Nanobody designs against a bacterial FCP1 homology domain-containing protein

Target sequence: MNIFFDVDDTLITWDVKLRPDVVDVFKKLREDGHTIYLWSGYGPRWEVVRRFDLHEHIVDCFWKPLYDHHERLPELKVPFVPDFVIDDHVEIVNAFGGIHIVPASDNFQDDKEMWRVYEAIVAHAANLDASTAASDG

Starting nanobody, numbered sequentially along the chain: QVQLQESGGGLVQPGGSLRLSCAASGSTFGIIKTGWYRQAPGKQRELVAAIDIFGRTKYADSVKGRFTISRDNAKNTVYLQMNSLKPEDTAVYYCTALARGASDPYWGQGTQVTVSS

Structure prediction before any mutation:
Amino acid sequence: MNIFFDVDDTLITWDVKLRPDVVDVFKKLREDGHTIYLWSGYGPRWEVVRRFDLHEHIVDCFWKPLYDHHERLPELKVPFVPDFVIDDHVEIVNAFGGIHIVPASDNFQDDKEMWRVYEAIVAHAANLDASTAASDG
Amino acid sequence: QVQLQESGGGLVQPGGSLRLSCAASGSTFGIIKTGWYRQAPGKQRELVAAIDIFGRTKYADSVKGRFTISRDNAKNTVYLQMNSLKPEDTAVYYCTALARGASDPYWGQGTQVTVSS
């Protein structure tokens, strides 16, 4: 799947600290055969990719459409509809399908959200495979 | 470079109000988020409130309904209206701003808020 992560409050805190388990989850998603993209209403966040050395995991960074979501993808140069999005804003998740993430906070000890997101992606991929097999059959 | 200057701190009785100001100067065109952190003695710094270039706001649970963040773009100034102040709101309040493309936020010098009878 082409998986899109929001950046601010999804992967990083306000003061630019990387959320727990981001790198480990990105690695597992790649091992499972997924492709990972970032997008943000603030524009392509390549500085975050460089800051945290995420180049081996992240295929591309885009502007995120904050309104007219699907219609604006071509003007924002997003080449396809995301298969699954992770965002702390429910309206983005509702528009594209995916899972809402609790906004990143300074309490890293109890923050297991990245692994919860990973499990949701695994479950979604399993349902998609089952649905595809049934419709083809 | 961005310089942030806080003002409006002081001593206030419980139940009182203060309005903090954060004036930004320098290369301010790239600022995408501005916010307030606070640090009480012996505690870690915590996010209090934030506002982005779209006007979206975020508040710590401990201040929701009592504090309001707002922005005056003409003055490059962000405000924190603090109502119904409690002794536990006593802290140094820091203005912070994140610029597009920057690896780290900018920080002001801080302003003291003391809530005491």

All structures and effects on binding described here came from computational prediction, not measurement.

The first design put alanine in place of the nanobody's Leu98, a CDR3 residue resting against target Val16. Its affinity was estimated to be lower than that of the starting nanobody, which stayed the lead. No reliable pose emerged, but alanine was probably too short to cover the valine.

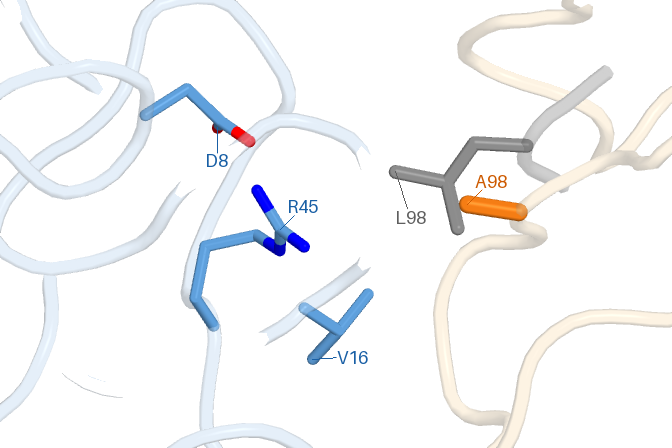
Alanine in place of Leu98 near target Asp8, Val16 and Arg45, with the old side chain gray, the new one orange and target residues blue. Throughout, dashed lines are the polar contacts of just the one model drawn; the discussion ignores those that don't recur across predictions.

Next came proline in place of Gly35, a CDR1 residue that only grazed target Trp14. Affinity was predicted to fall sharply. The complex could not be modelled with confidence. Proline restricts the backbone and removes an amide hydrogen, so it may have distorted the nanobody beside the tryptophan.

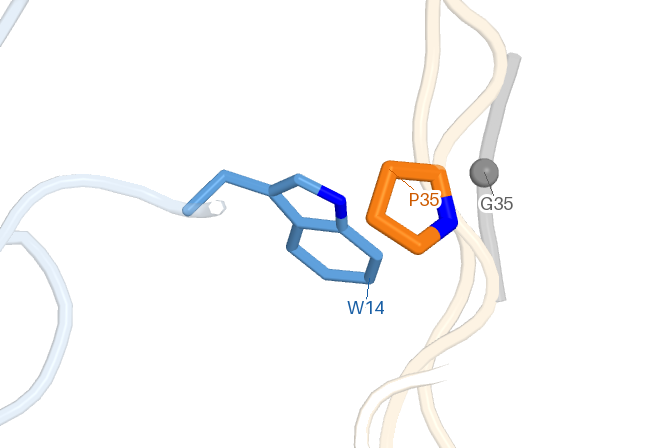
Proline in place of Gly35, overlaid on the earlier pose, with target Trp14.

Another design had glycine in place of Ser103 and arginine in place of Pro105, both in CDR3. The serine's backbone had hydrogen-bonded to target Arg51, and the proline had lain against target Asp15. With both applied, predicted binding was greatly reduced. The pose was uncertain; a more flexible loop could explain the loss, but neither mutation was tested alone.

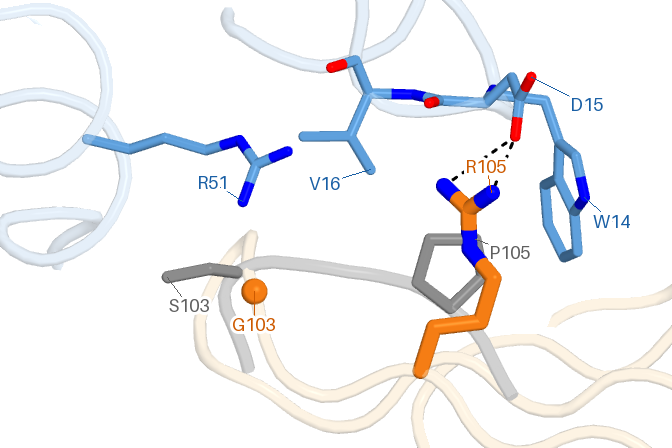
Glycine in place of Ser103 and arginine in place of Pro105, with target Trp14, Asp15, Val16 and Arg51.

Arginine was then tried in place of Gly101, a CDR3 residue in faint contact with target Glu47. The nanobody's hold was expected to loosen. There was no dependable pose to show a salt bridge with the glutamate, and the loop may have needed glycine's small size or backbone freedom.

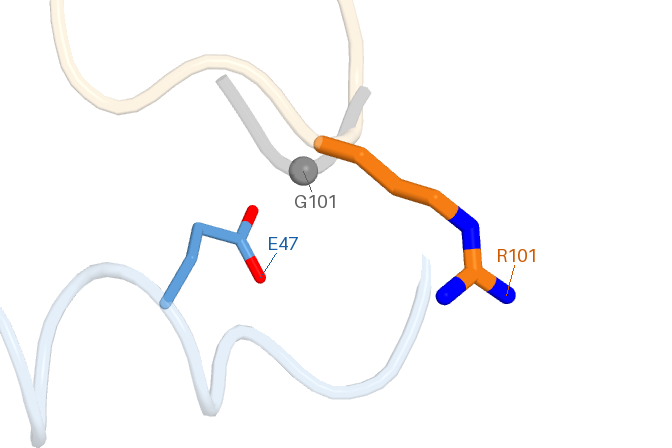
Arginine in place of Gly101, with target Glu47.

In CDR2, tyrosine went in place of Arg56, which had packed against target His89 and hydrogen-bonded to it. Carrying this mutation, the nanobody was predicted to be a stronger binder, and it became the current lead. The tyrosine made no consistent contact with the target, so the contacts did not explain the gain.

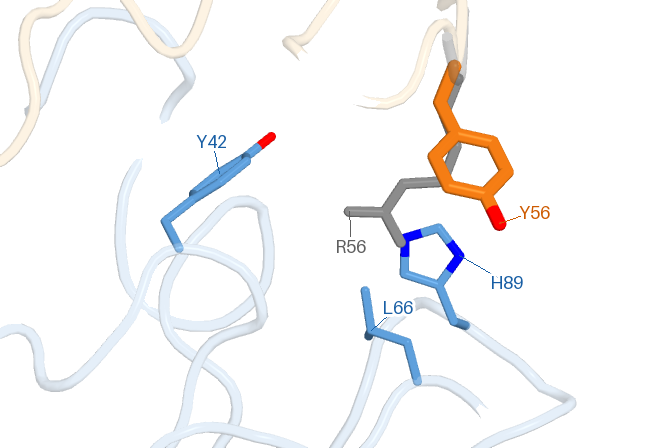
Tyrosine in place of Arg56, with target Tyr42, Leu66 and His89.

The next design combined valine in place of Phe54 with methionine in place of Leu98. The CDR2 phenylalanine had sat against target Gly41, Tyr42 and Leu66, while the leucine now only brushed target Trp14, Val16 and Arg45. Estimated affinity was far below the current lead's, and no trustworthy pose was found. Losing the broad aromatic ring was a plausible cause, though the methionine could also have contributed.

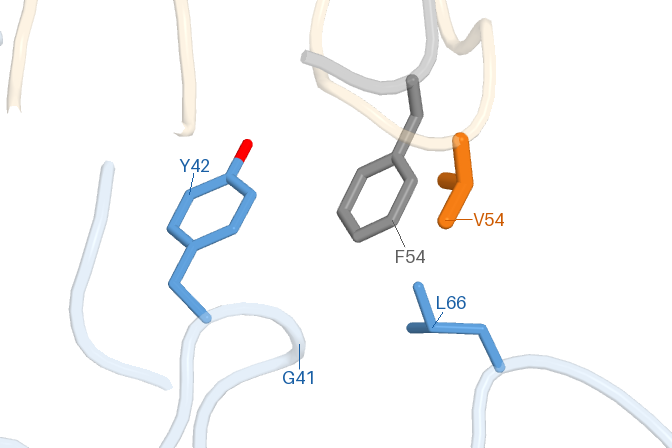
Valine in place of Phe54, with target Gly41, Tyr42 and Leu66.

Tyrosine was put in place of Lys58, a CDR2 residue that formed a salt bridge with target Asp9. Affinity was predicted to increase, and this design became the current lead. The new ring packed against target Trp14, and the tyrosine hydrogen-bonded to target Asp106. The nanobody's Asp52 and Tyr56 also gained contact with Trp14 as its Tyr37 and Thr96 lost it, and its Leu47 reached target Asp15. Enclosing the tryptophan with CDR2 seemed to be worth more than the salt bridge.

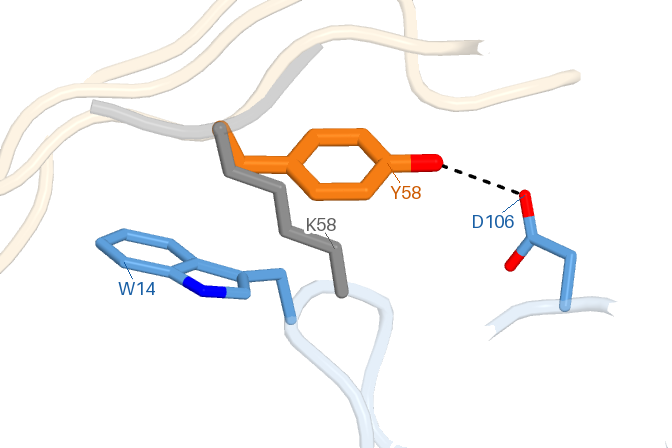
Tyrosine in place of Lys58, with the old nanobody overlaid on the new pose, near target Trp14 and Asp106.

Arginine followed in place of Tyr58, the residue now touching target Trp14 and Asp106. With it applied, modelled binding was reduced. The arginine paired with target Asp9 and hydrogen-bonded to the backbone of target Ala104, while the nanobody's Tyr37 regained Trp14 and hydrogen-bonded to target Asp15. However, the nanobody's Asp52 and Tyr56 came away from Trp14, and the added polar contacts apparently could not make up for the lost packing.

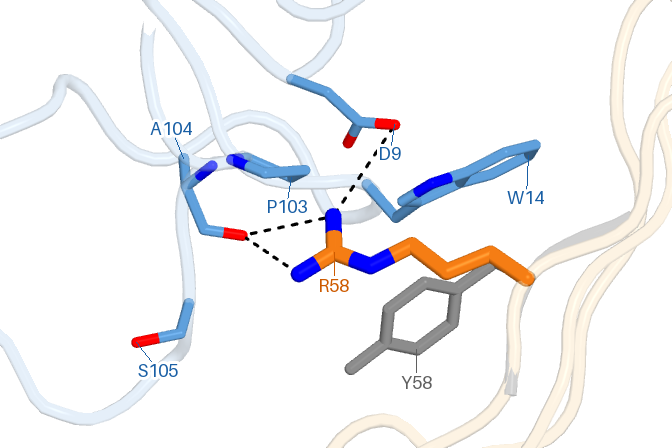
Arginine in place of Tyr58, with the old nanobody overlaid on the new pose, near target Asp9, Trp14 and Ala104.

One design restored arginine in place of Tyr56, which by then lay against target Trp14 and His89. The nanobody's grip was expected to stay about the same, and the lead kept its tyrosine. Arginine packed against both residues and added a hydrogen bond to His89, although the nanobody's Tyr37 lost target Asp15. With Tyr58 present, either large side chain seemed to serve.

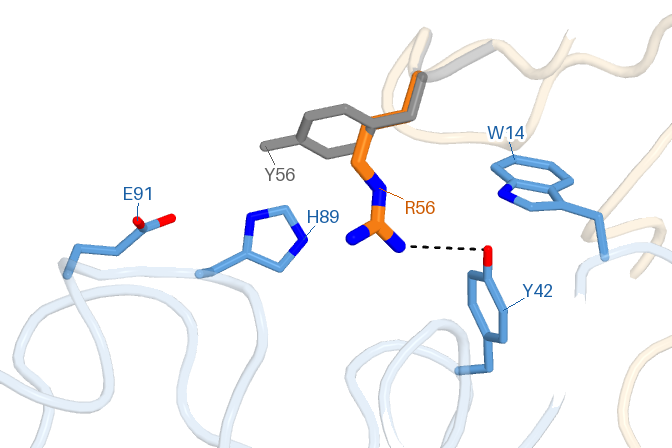
Arginine in place of Tyr56, with target Trp14, Tyr42, His89 and Glu91.

Arginine in place of Tyr56 was then paired with asparagine in place of Asp52. This CDR2 aspartate had packed against target Trp14 and Tyr42 and hydrogen-bonded to the latter. Carrying both mutations, the nanobody was predicted to be a weaker binder than the current lead. Asparagine kept the hydrogen bond and the Trp14 contact but no longer packed against Tyr42, while the arginine added salt bridges to target Asp9 and Asp88. Since the arginine alone had been neutral, the asparagine was the likely cause, perhaps because a charged carboxylate suited the tyrosine's hydroxyl better.

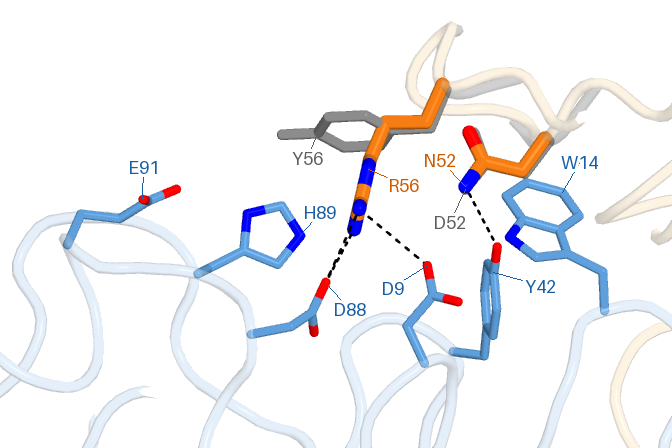
Asparagine in place of Asp52 and arginine in place of Tyr56, with target Asp9, Trp14, Tyr42, Asp88 and His89.

Another pair was lysine in place of Tyr58, the partner of target Trp14 and Asp106, and glutamate in place of Ala102, a CDR3 residue at the fringe of target Glu47. Affinity was estimated to be lower than the current lead's. The glutamate stayed peripheral, while the lysine bonded to target Asp9 and the backbone of target Ala104. The nanobody's Asp52 and Tyr56 again left Trp14. The resemblance to arginine at position 58 pointed toward the lysine, although this design did not separate the two mutations.

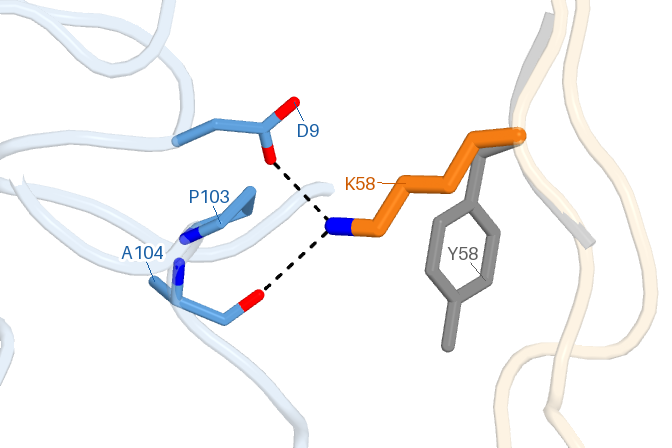
Lysine in place of Tyr58, with the old nanobody overlaid on the new pose, near target Asp9, Pro103 and Ala104.

Methionine was tried in place of Asp52, which touched target Trp14 and hydrogen-bonded to target Tyr42. A steep decrease in affinity was predicted, and the model settled on no reliable pose. Methionine is longer and a poor hydrogen-bond partner. Together with the asparagine result, this suggested a need for a short, charged acceptor.

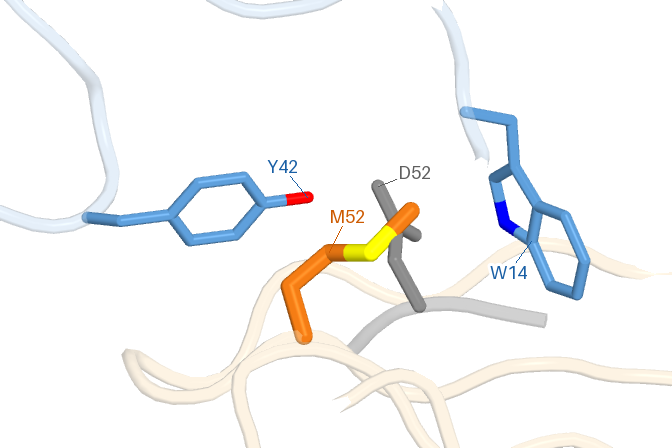
Methionine in place of Asp52, with target Trp14 and Tyr42.

The next design had asparagine in place of Lys33 and tyrosine in place of Ala102. The CDR1 lysine had formed a salt bridge with target Asp8 and lain against target Trp14 and Tyr42, whereas the alanine hardly reached target Glu47. With both applied, computed binding was much reduced and the pose was uncertain. Asparagine lacks lysine's reach and charge, which made it the natural suspect, but the bulky tyrosine could not be ruled out.

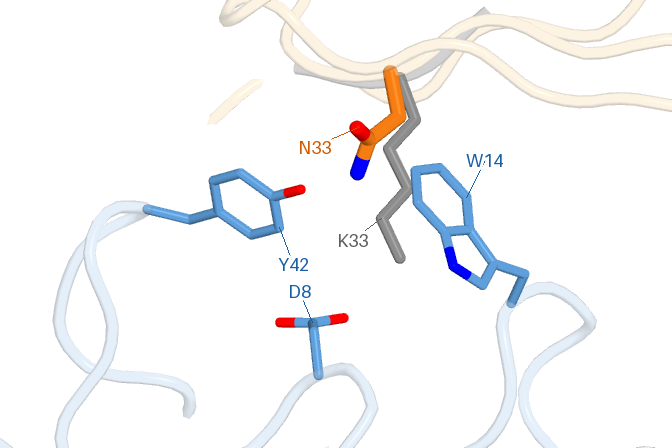
Asparagine in place of Lys33, overlaid on the earlier pose, with target Asp8, Trp14 and Tyr42.

Histidine went in place of Phe54, whose ring covered target Gly41, Tyr42 and Leu66. The nanobody's hold was expected to loosen greatly. Histidine still touched Tyr42 and Leu66 and hydrogen-bonded to the Gly41 backbone. Elsewhere, the nanobody's Leu47, Tyr56 and Tyr58 lost their contacts with target Asp15, Trp14 and Asp106, respectively. A smaller, more polar ring probably sat less well on this nonpolar patch and unsettled its neighbors.

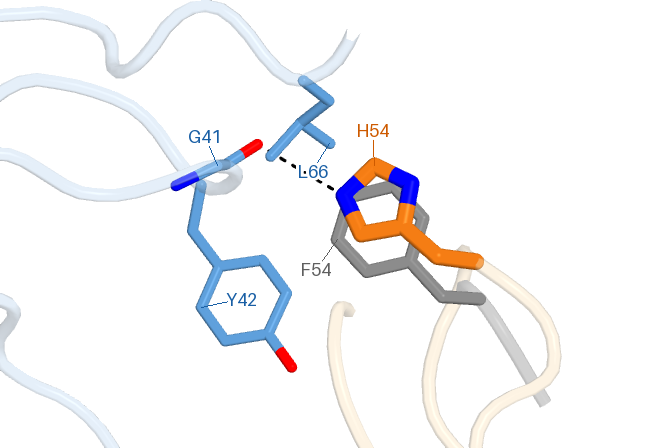
Histidine in place of Phe54, with target Gly41, Tyr42 and Leu66.

Glutamate in place of Ala102 was also combined with threonine in place of Ser103. The alanine had skimmed target Glu47, and the serine's backbone had hydrogen-bonded to target Arg51. Carrying both, the nanobody was predicted to bind more strongly, and it became the current lead. Threonine kept the backbone bond, added a further hydrogen bond to Arg51 and packed against target Val16, Glu47, Val48 and Arg51. The glutamate only brushed target Arg45 and Glu47. Threonine's extra methyl group may have filled a small hollow, but neither mutation was tested alone.

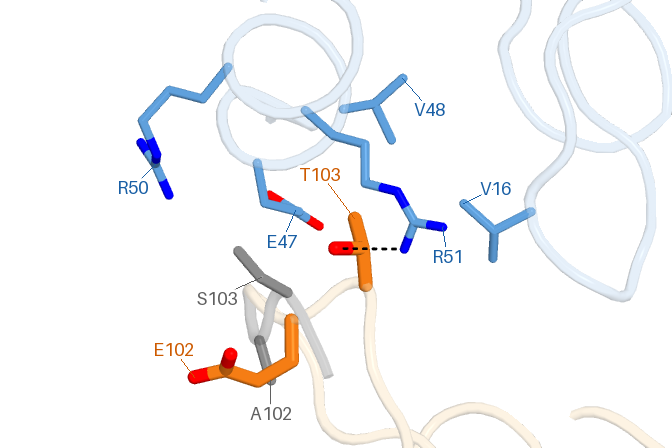
Glutamate in place of Ala102 and threonine in place of Ser103, with target Val16, Glu47, Val48, Arg50 and Arg51.

Phenylalanine was put in place of Gly101, which lightly touched target Glu47 and Arg50. Estimated affinity was far below the current lead's. The ring scarcely met Glu47, and the interface shifted: the nanobody's Lys33 hydrogen-bonded to the backbone of target Trp14, and its Tyr37 and Thr96 packed against that residue as its Asp52 and Tyr56 withdrew. As with arginine here, a large side chain may have disturbed a loop shape that relied on glycine.

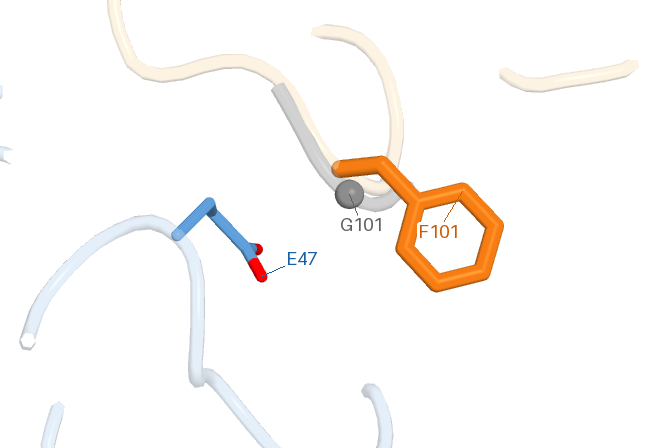
Phenylalanine in place of Gly101, with target Glu47.

The best design overall carried Tyr56, Tyr58, Glu102 and Thr103. It had a confidently modelled interface and was predicted to bind far more strongly than the starting nanobody.

Final sequence: QVQLQESGGGLVQPGGSLRLSCAASGSTFGIIKTGWYRQAPGKQRELVAAIDIFGYTYYADSVKGRFTISRDNAKNTVYLQMNSLKPEDTAVYYCTALARGETDPYWGQGTQVTVSS

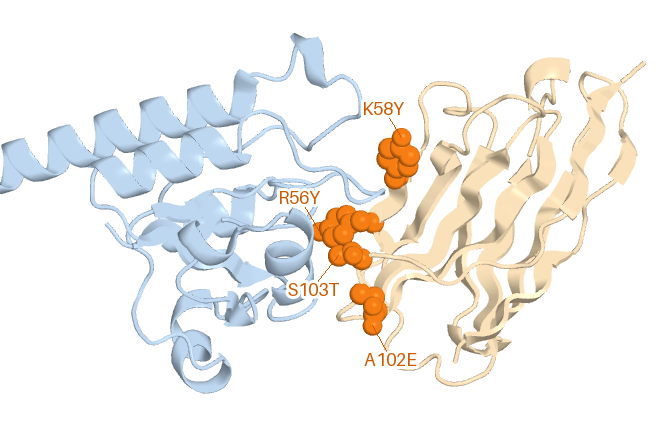
The final complex, with the target pale blue, the nanobody pale orange and side chains that differ from the start as orange spheres.

The predictions favored a nanobody that enclosed target Trp14 and Tyr42. Around Trp14 lay the nanobody's Lys33, Leu47, Ala50, Asp52, Tyr56 and Tyr58, and against Tyr42 lay its Ile32, Lys33, Asp52, Ile53 and Phe54. The preferred side chains were a short acid at position 52, a large nonpolar ring at 54 and tyrosine at 58, while 56 accepted tyrosine or arginine once Tyr58 was present. Lysine at 33 supplied a salt bridge to target Asp8. In CDR3, Arg100 bonded to the backbone of target Tyr42, and Asp104 and the small, branched Thr103 held target Arg51, with Glu102 alongside them.

The predictions disfavored proline at nanobody position 35, alanine at 98, bulky side chains at 101, asparagine or methionine at 52 and histidine at 54. They also went against trading the ring at 58 for a salt bridge to target Asp9. Replacing Lys33 or Pro105 looked risky, although each was changed only alongside another mutation.